# Shaping a minibinder against a Cellulomonas DNA repair protein

The target is methylated-DNA--protein-cysteine methyltransferase from Cellulomonas, an enzyme that removes alkyl groups from damaged guanine. The site considered here combines loops, including the C-terminal tail, with neighbouring helices.

Target sequence: MSGMGSGMGSGMGTRRHTVVPSPIGPLSVGVVDDDEGAAVTHVRMTRSDDRASDPFADLTSTRVVPDDHPLLREAVRQLEAYLAGGLRDFDLPLRPQGSAFQLRVWDGLRRIPYGTTTTYGALAAAVGLDPRTSSRAVGAANGANRLAIVVPCHRVVGADGTLTGFAAGVDRKRALLDLESAAVTATLF

Starting binder, 65 residues: MSEERQKEVQKAAEELARQSEGVDPREFMRRLGRLFVSMGVEESVVPVEFNGILNRVRFRARRRQ

All structures and binding outcomes here are computational estimates, and none has been measured. The starting binder has no reliably predicted position on the target. Every edit is to the binder, and each variant is built from, and compared with, the best design so far.

## Variant 1

Are M29F, I53V and V57I together beneficial, detrimental or neutral?

Prediction: Detrimental. These edits exchange one hydrophobic side chain for another in the binder's second helix (29) and second strand (53 and 57). Neither design docks convincingly, so contacts cannot explain the drop. The starting design stays.

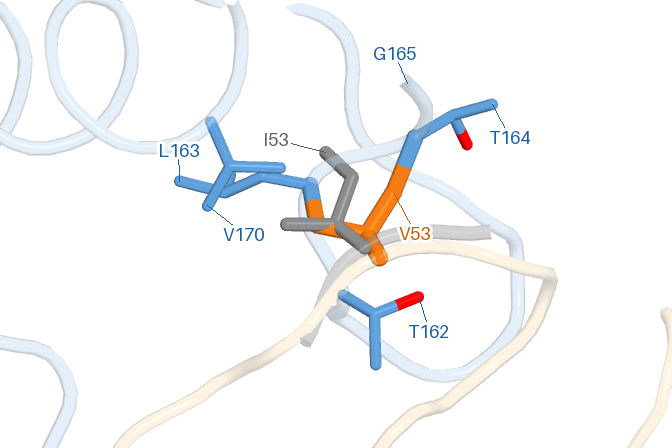
I53V, with the old binder laid onto the new pose near target Thr162, Leu163 and Val170; the old side chain is gray, the new one orange and the target's residues blue. The close-ups each come from a single predicted structure, whose polar contacts are dashed; some don't hold up in repeat predictions, and the text doesn't count them.

## Variant 2

Would the variant with R26Q, N55L and R58P bind more weakly or more strongly?

Prediction: Much more strongly. A well-defined pose appears. From the binder's second helix, Gln26 rests against target Asp89. On its second strand, Leu55 meets target Ile112 and Pro113, and Pro58 lies against target Gly115.

Replacing polar asparagine with leucine plausibly suits that nonpolar patch, though no edit can be credited alone. All three are carried forward.

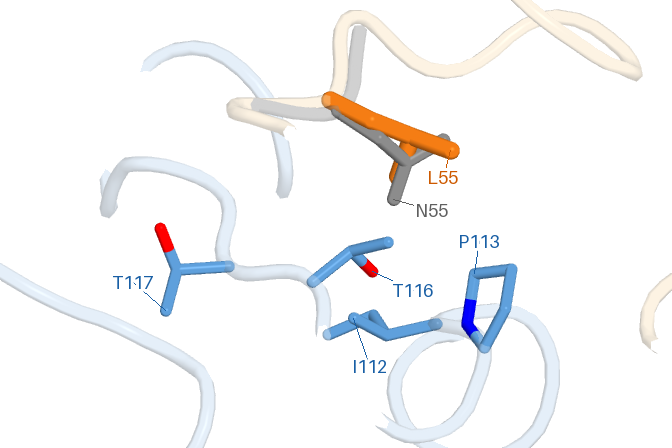
N55L beside target Ile112, Pro113, Thr116 and Thr117.

## Variant 3

With V57T and R64W, does the binder become less sticky toward the target?

Prediction: Yes, less sticky. Binder Val57 sits against target Thr116, whereas the similarly shaped but more polar threonine only grazes it. In the binder's tail, Trp64 reaches target Phe189, where arginine had no lasting contact. That gain apparently fails to offset the pair's costs, and both edits are dropped.

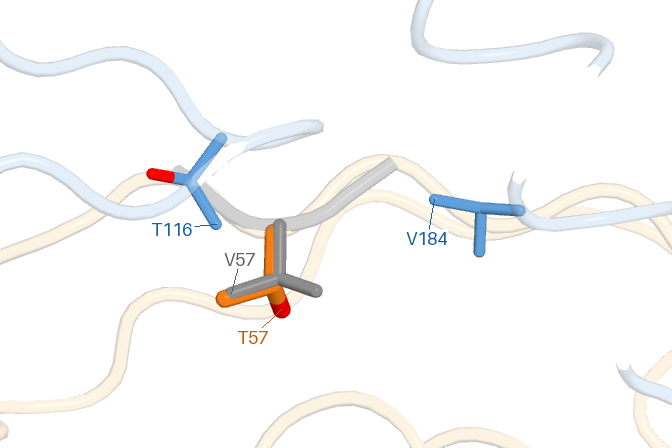
V57T near target Thr116 and Val184.

## Variant 4

After V37T, L55M and A61I, is binding up, down or flat?

Prediction: Sharply down. The pose becomes uncertain. Of the replaced binder residues, only Leu55 had a consistent hold on the target, at Ile112 and Pro113. Flexible methionine may fill that spot less well, but the edits in the second helix (37) and tail (61) could also disturb the fold. None is kept.

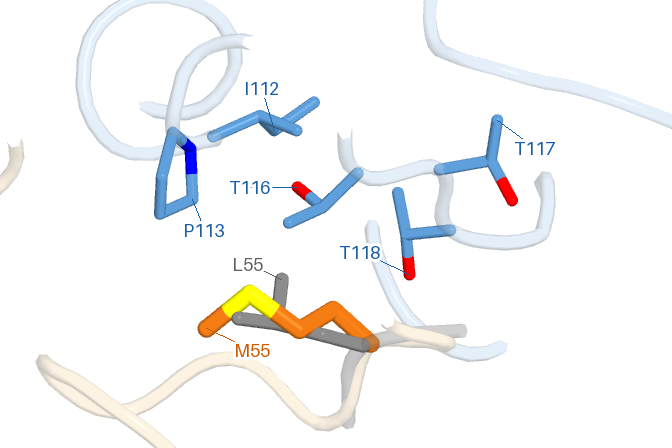
L55M beside target Ile112, Pro113 and Thr116.

## Variant 5

Is the variant with I53D and F59V one I'd regret ordering?

Prediction: Probably; binding gets much worse. Binder Ile53 nestles among target Ile112, Thr118 and Ala126, and with these edits the binder no longer settles reliably. Burying aspartate's charge in that mostly nonpolar pocket would be costly. Binder Phe59 had no regular target contact, though it may support the strand. Both edits are discarded.

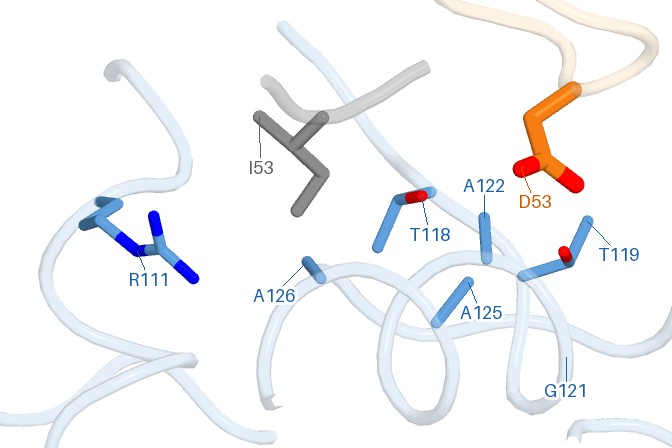
I53D, with the variant laid onto the earlier design's pose near target Thr118, Ala122 and Ala126.

## Variant 6

Where does the variant with L32Y, L55V and R64E land relative to the best design so far?

Prediction: About on par. Binder Val55 touches target Thr116 in place of leucine's partners, Ile112 and Pro113. Meanwhile, binder Phe50 picks up target Pro113 and binder Pro58 picks up target Thr116, perhaps compensating. Binder positions 32 and 64 stay clear of the target before and after. The best design so far is unchanged.

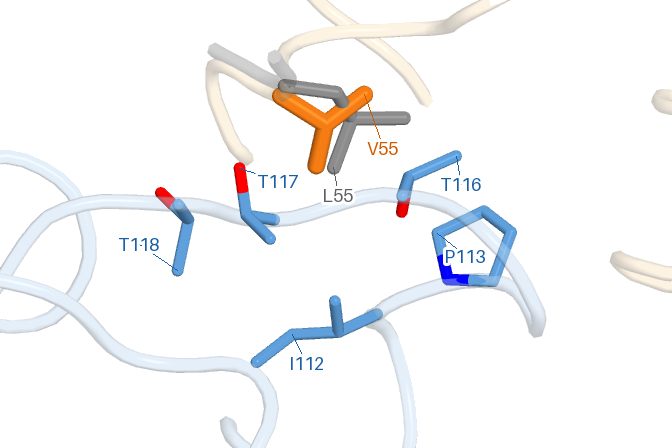
L55V among target Ile112, Pro113, Thr116 and Thr118.

## Variant 7

Which label fits G33E, L55N and F59G: beneficial, detrimental or neutral?

Prediction: Strongly detrimental. Binder position 55 returns to asparagine, giving up leucine's contact with target Ile112 and Pro113, and the pose is again unresolved. This fits a need for a nonpolar side chain there. Binder Gly33 and Phe59 were not holding the target, but glycine at 59 could also loosen the strand. The edits are set aside.

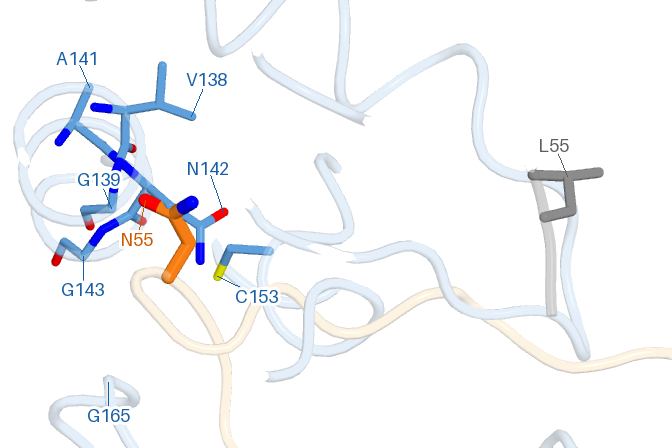
L55N, with the variant laid onto the earlier design's pose near target Val138, Asn142 and Cys153.

## Variant 8

Would L55Y with R60V weaken binding or strengthen it?

Prediction: Weaken it greatly, most likely. No dependable pose remains. Tyrosine may be too bulky for the place binder Leu55 occupies against target Ile112 and Pro113. Binder Arg60 only brushed target Thr185, although its replacement cannot be cleared of blame. Neither edit stays.

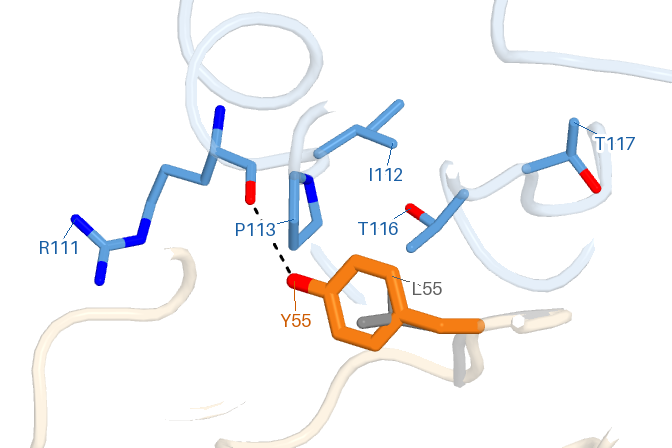
L55Y beside target Arg111, Ile112 and Pro113.

## Variant 9

Do P58T and R62W make the binder less sticky?

Prediction: Yes, far less sticky. Binder Pro58 lay against target Gly115, and Arg62 skimmed the target's tail from Thr185 to Leu188. The variant cannot be placed with confidence. Losing proline's rigidity or crowding the tail with tryptophan could each be responsible. Both edits are dropped.

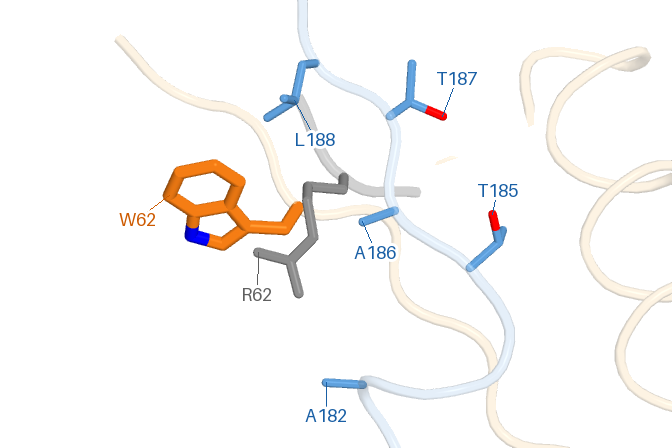
R62W near target Ala182 and Thr185 through Leu188.

## Variant 10

Up, down or flat: where does binding go with L55D, R60H and A61L?

Prediction: Far down. The binder again lacks a settled position. Aspartate puts a charge where binder Leu55 covered nonpolar target Ile112 and Pro113, a likely mismatch. Binder Arg60 and Ala61 offered little direct contact to lose. None of these edits goes forward.

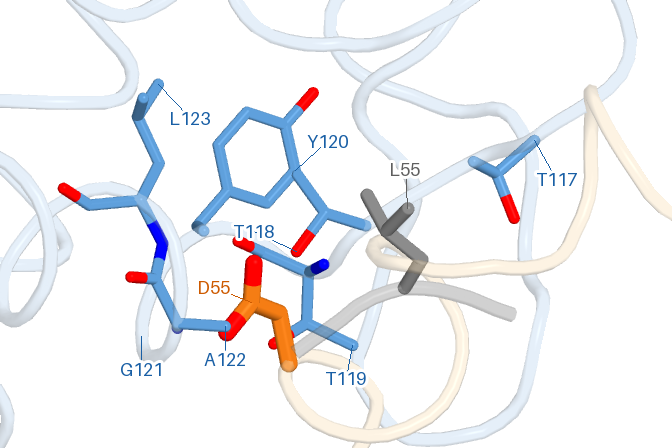
L55D, with the variant laid onto the earlier design's pose near target Thr117, Thr118 and Tyr120.

## Variant 11

Would I regret ordering G33E, L54P and F59Y together?

Prediction: Probably; binding gets worse. Binder Glu33 gains a salt bridge to target Arg88. Binder Pro54 keeps leucine's backbone hydrogen bond to target Thr118 and adds contact with Ala122, while position 59 remains out of touch with the target.

These gains do not explain the decline, though proline may strain the binder's strand. The variant is set aside.

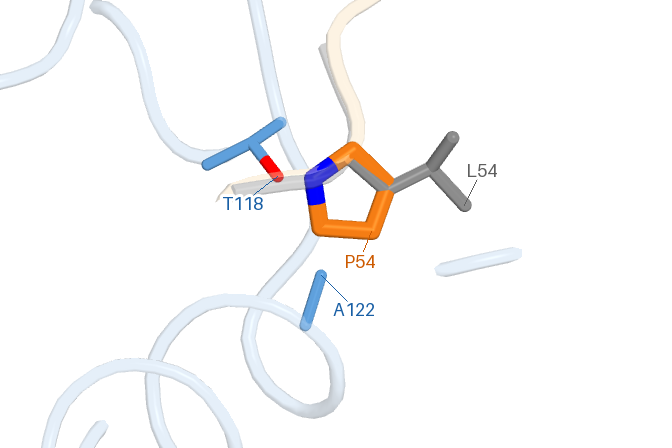
L54P beside target Thr118 and Ala122.

## Variant 12

Does the variant with L16V and L54A land above, below or level with the best design so far?

Prediction: Above it. Binder Ala54 preserves the backbone hydrogen bond to target Thr118, suggesting that leucine's bulk is unnecessary. Position 16, in the binder's first helix, contacts the target in neither design, and binder Val57 loses its contact with target Thr116. The contacts offer no clear reason for the gain. Both edits are carried forward.

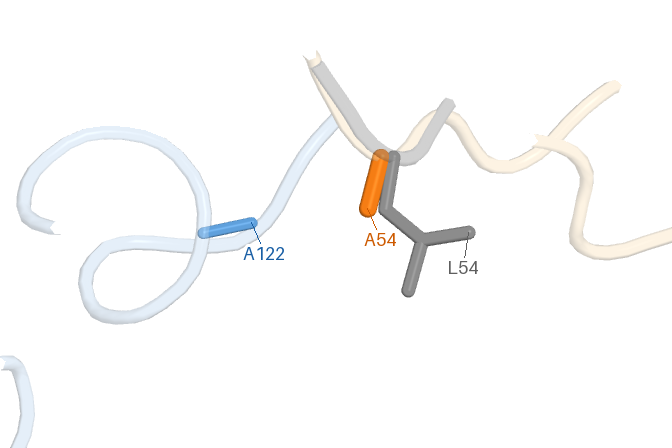
L54A near target Ala122.

## Variant 13

Is the combination of R30W, R56H and R62Y beneficial, detrimental or neutral?

Prediction: Detrimental. Binder Trp30 retains arginine's contact with target Leu188 and adds Thr187. His56 preserves the binder's backbone pairing with target Thr117.

In the best design so far, binder Arg62 hydrogen-bonds to the backbone of target Ala186 and leans on Phe189. Tyrosine keeps only the Phe189 contact, so the missing bond may contribute to the drop. All three arginines stay.

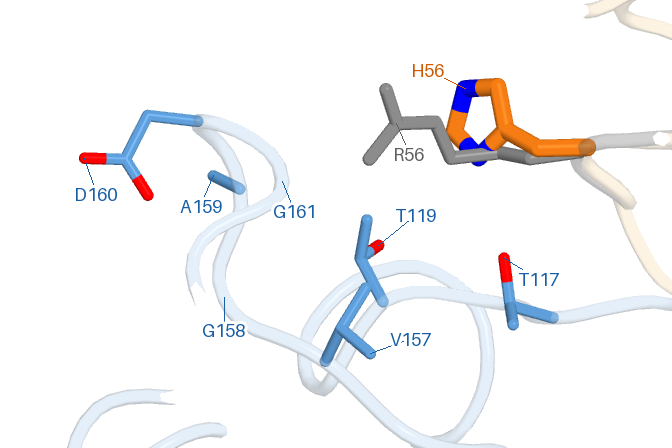
R56H near target Thr117, Thr119 and Asp160.

## Variant 14

Would the variant with P25E and R62E bind more strongly or more weakly?

Prediction: More weakly, most likely. In the binder's second helix, Glu25 still touches target Pro113, as proline did, but brings a negative charge close to target Asp89. Binder Glu62 trades arginine's hold on target Ala186 and Phe189 for contact with Thr185.

Repulsion and the looser tail probably outweigh a new hydrogen bond from binder Gln26 to target Asp89. Neither edit is kept.

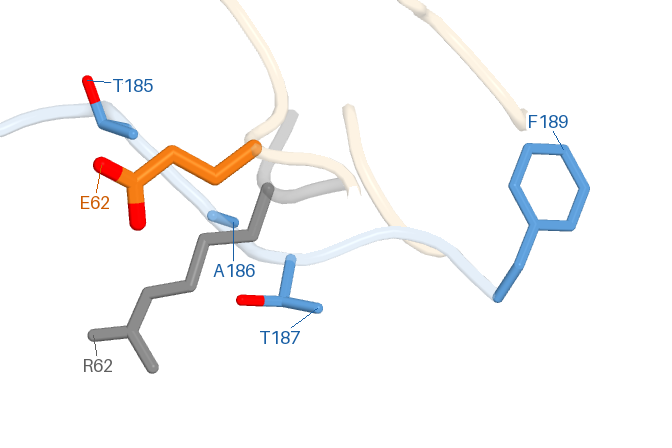
R62E near target Thr185, Ala186, Thr187 and Phe189.

## Variant 15

With S44V, P47Y and F50W, does the binder become less sticky?

Prediction: No, it becomes stickier. All three edits lie in the binder's first strand. Phe50 only grazed target Pro113, whereas Trp50 sits firmly against it, plausibly because a broad aromatic ring suits proline. Positions 44 and 47 remain off the interface but could reshape the strand.

The pose also shifts. Binder Val57 regains target Thr116 and binder Arg64 meets target Phe189, while binder Gln26 and Arg62 lose contact with target Arg88 and Phe189, respectively. Credit belongs to the set, and all three edits are kept.

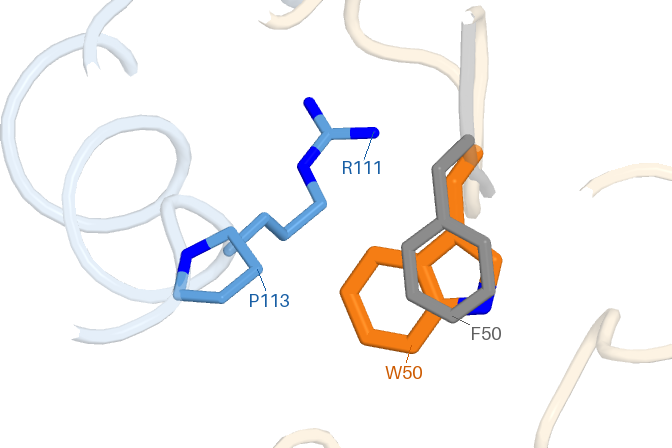
F50W beside target Arg111 and Pro113.

## The final design

Variant 15 is the best overall, with a confidently modelled interface and far better predicted binding than the start. It carries L16V, R26Q, S44V, P47Y, F50W, L54A, N55L and R58P.

Final sequence: MSEERQKEVQKAAEEVARQSEGVDPQEFMRRLGRLFVSMGVEEVVVYVEWNGIALRVPFRARRRQ

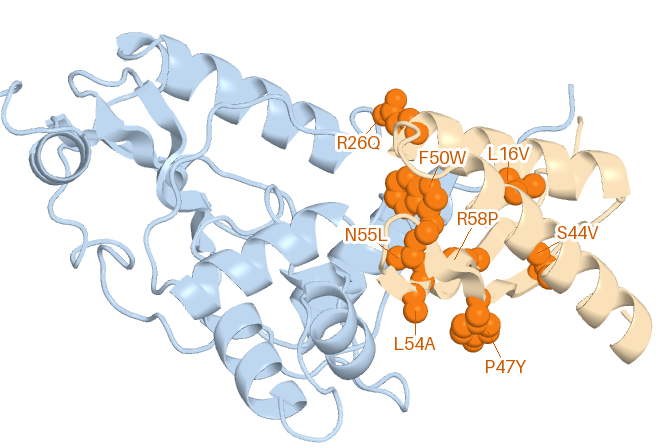
The whole final complex, with the target pale blue, the binder pale orange and side chains that differ from the start as orange spheres.

## What does this target want from a binder?

The predictions favor a strand laid along the target's loop from Ile112 to Thr118, with backbone hydrogen bonds from binder Ala54 to target Thr118 and from binder Arg56 to target Thr117. Nonpolar side chains surround these bonds: binder Ile53 against target Ile112, Thr118 and Ala126, Leu55 against target Ile112 and Pro113, and Val57 against target Thr116. Binder Met29 and Trp50 also cover target Pro113.

At the edges, the modelled binder uses neutral Gln26 to hydrogen-bond with target Asp89. It holds the target's tail through Phe59 at Ala186, Arg62 at Thr185 to Thr187, and Arg64 at Phe189.

Since edits always came in groups, these preferences are inferences. The predictions favor keeping Pro58 and Arg62, a small residue such as alanine at 54, and leucine or perhaps valine at 55. They disfavor charge at 53 or 55, asparagine, methionine or tyrosine at 55, proline at 54, threonine at 57, and added negative charge near target Asp89, which already lies close to binder Asp24.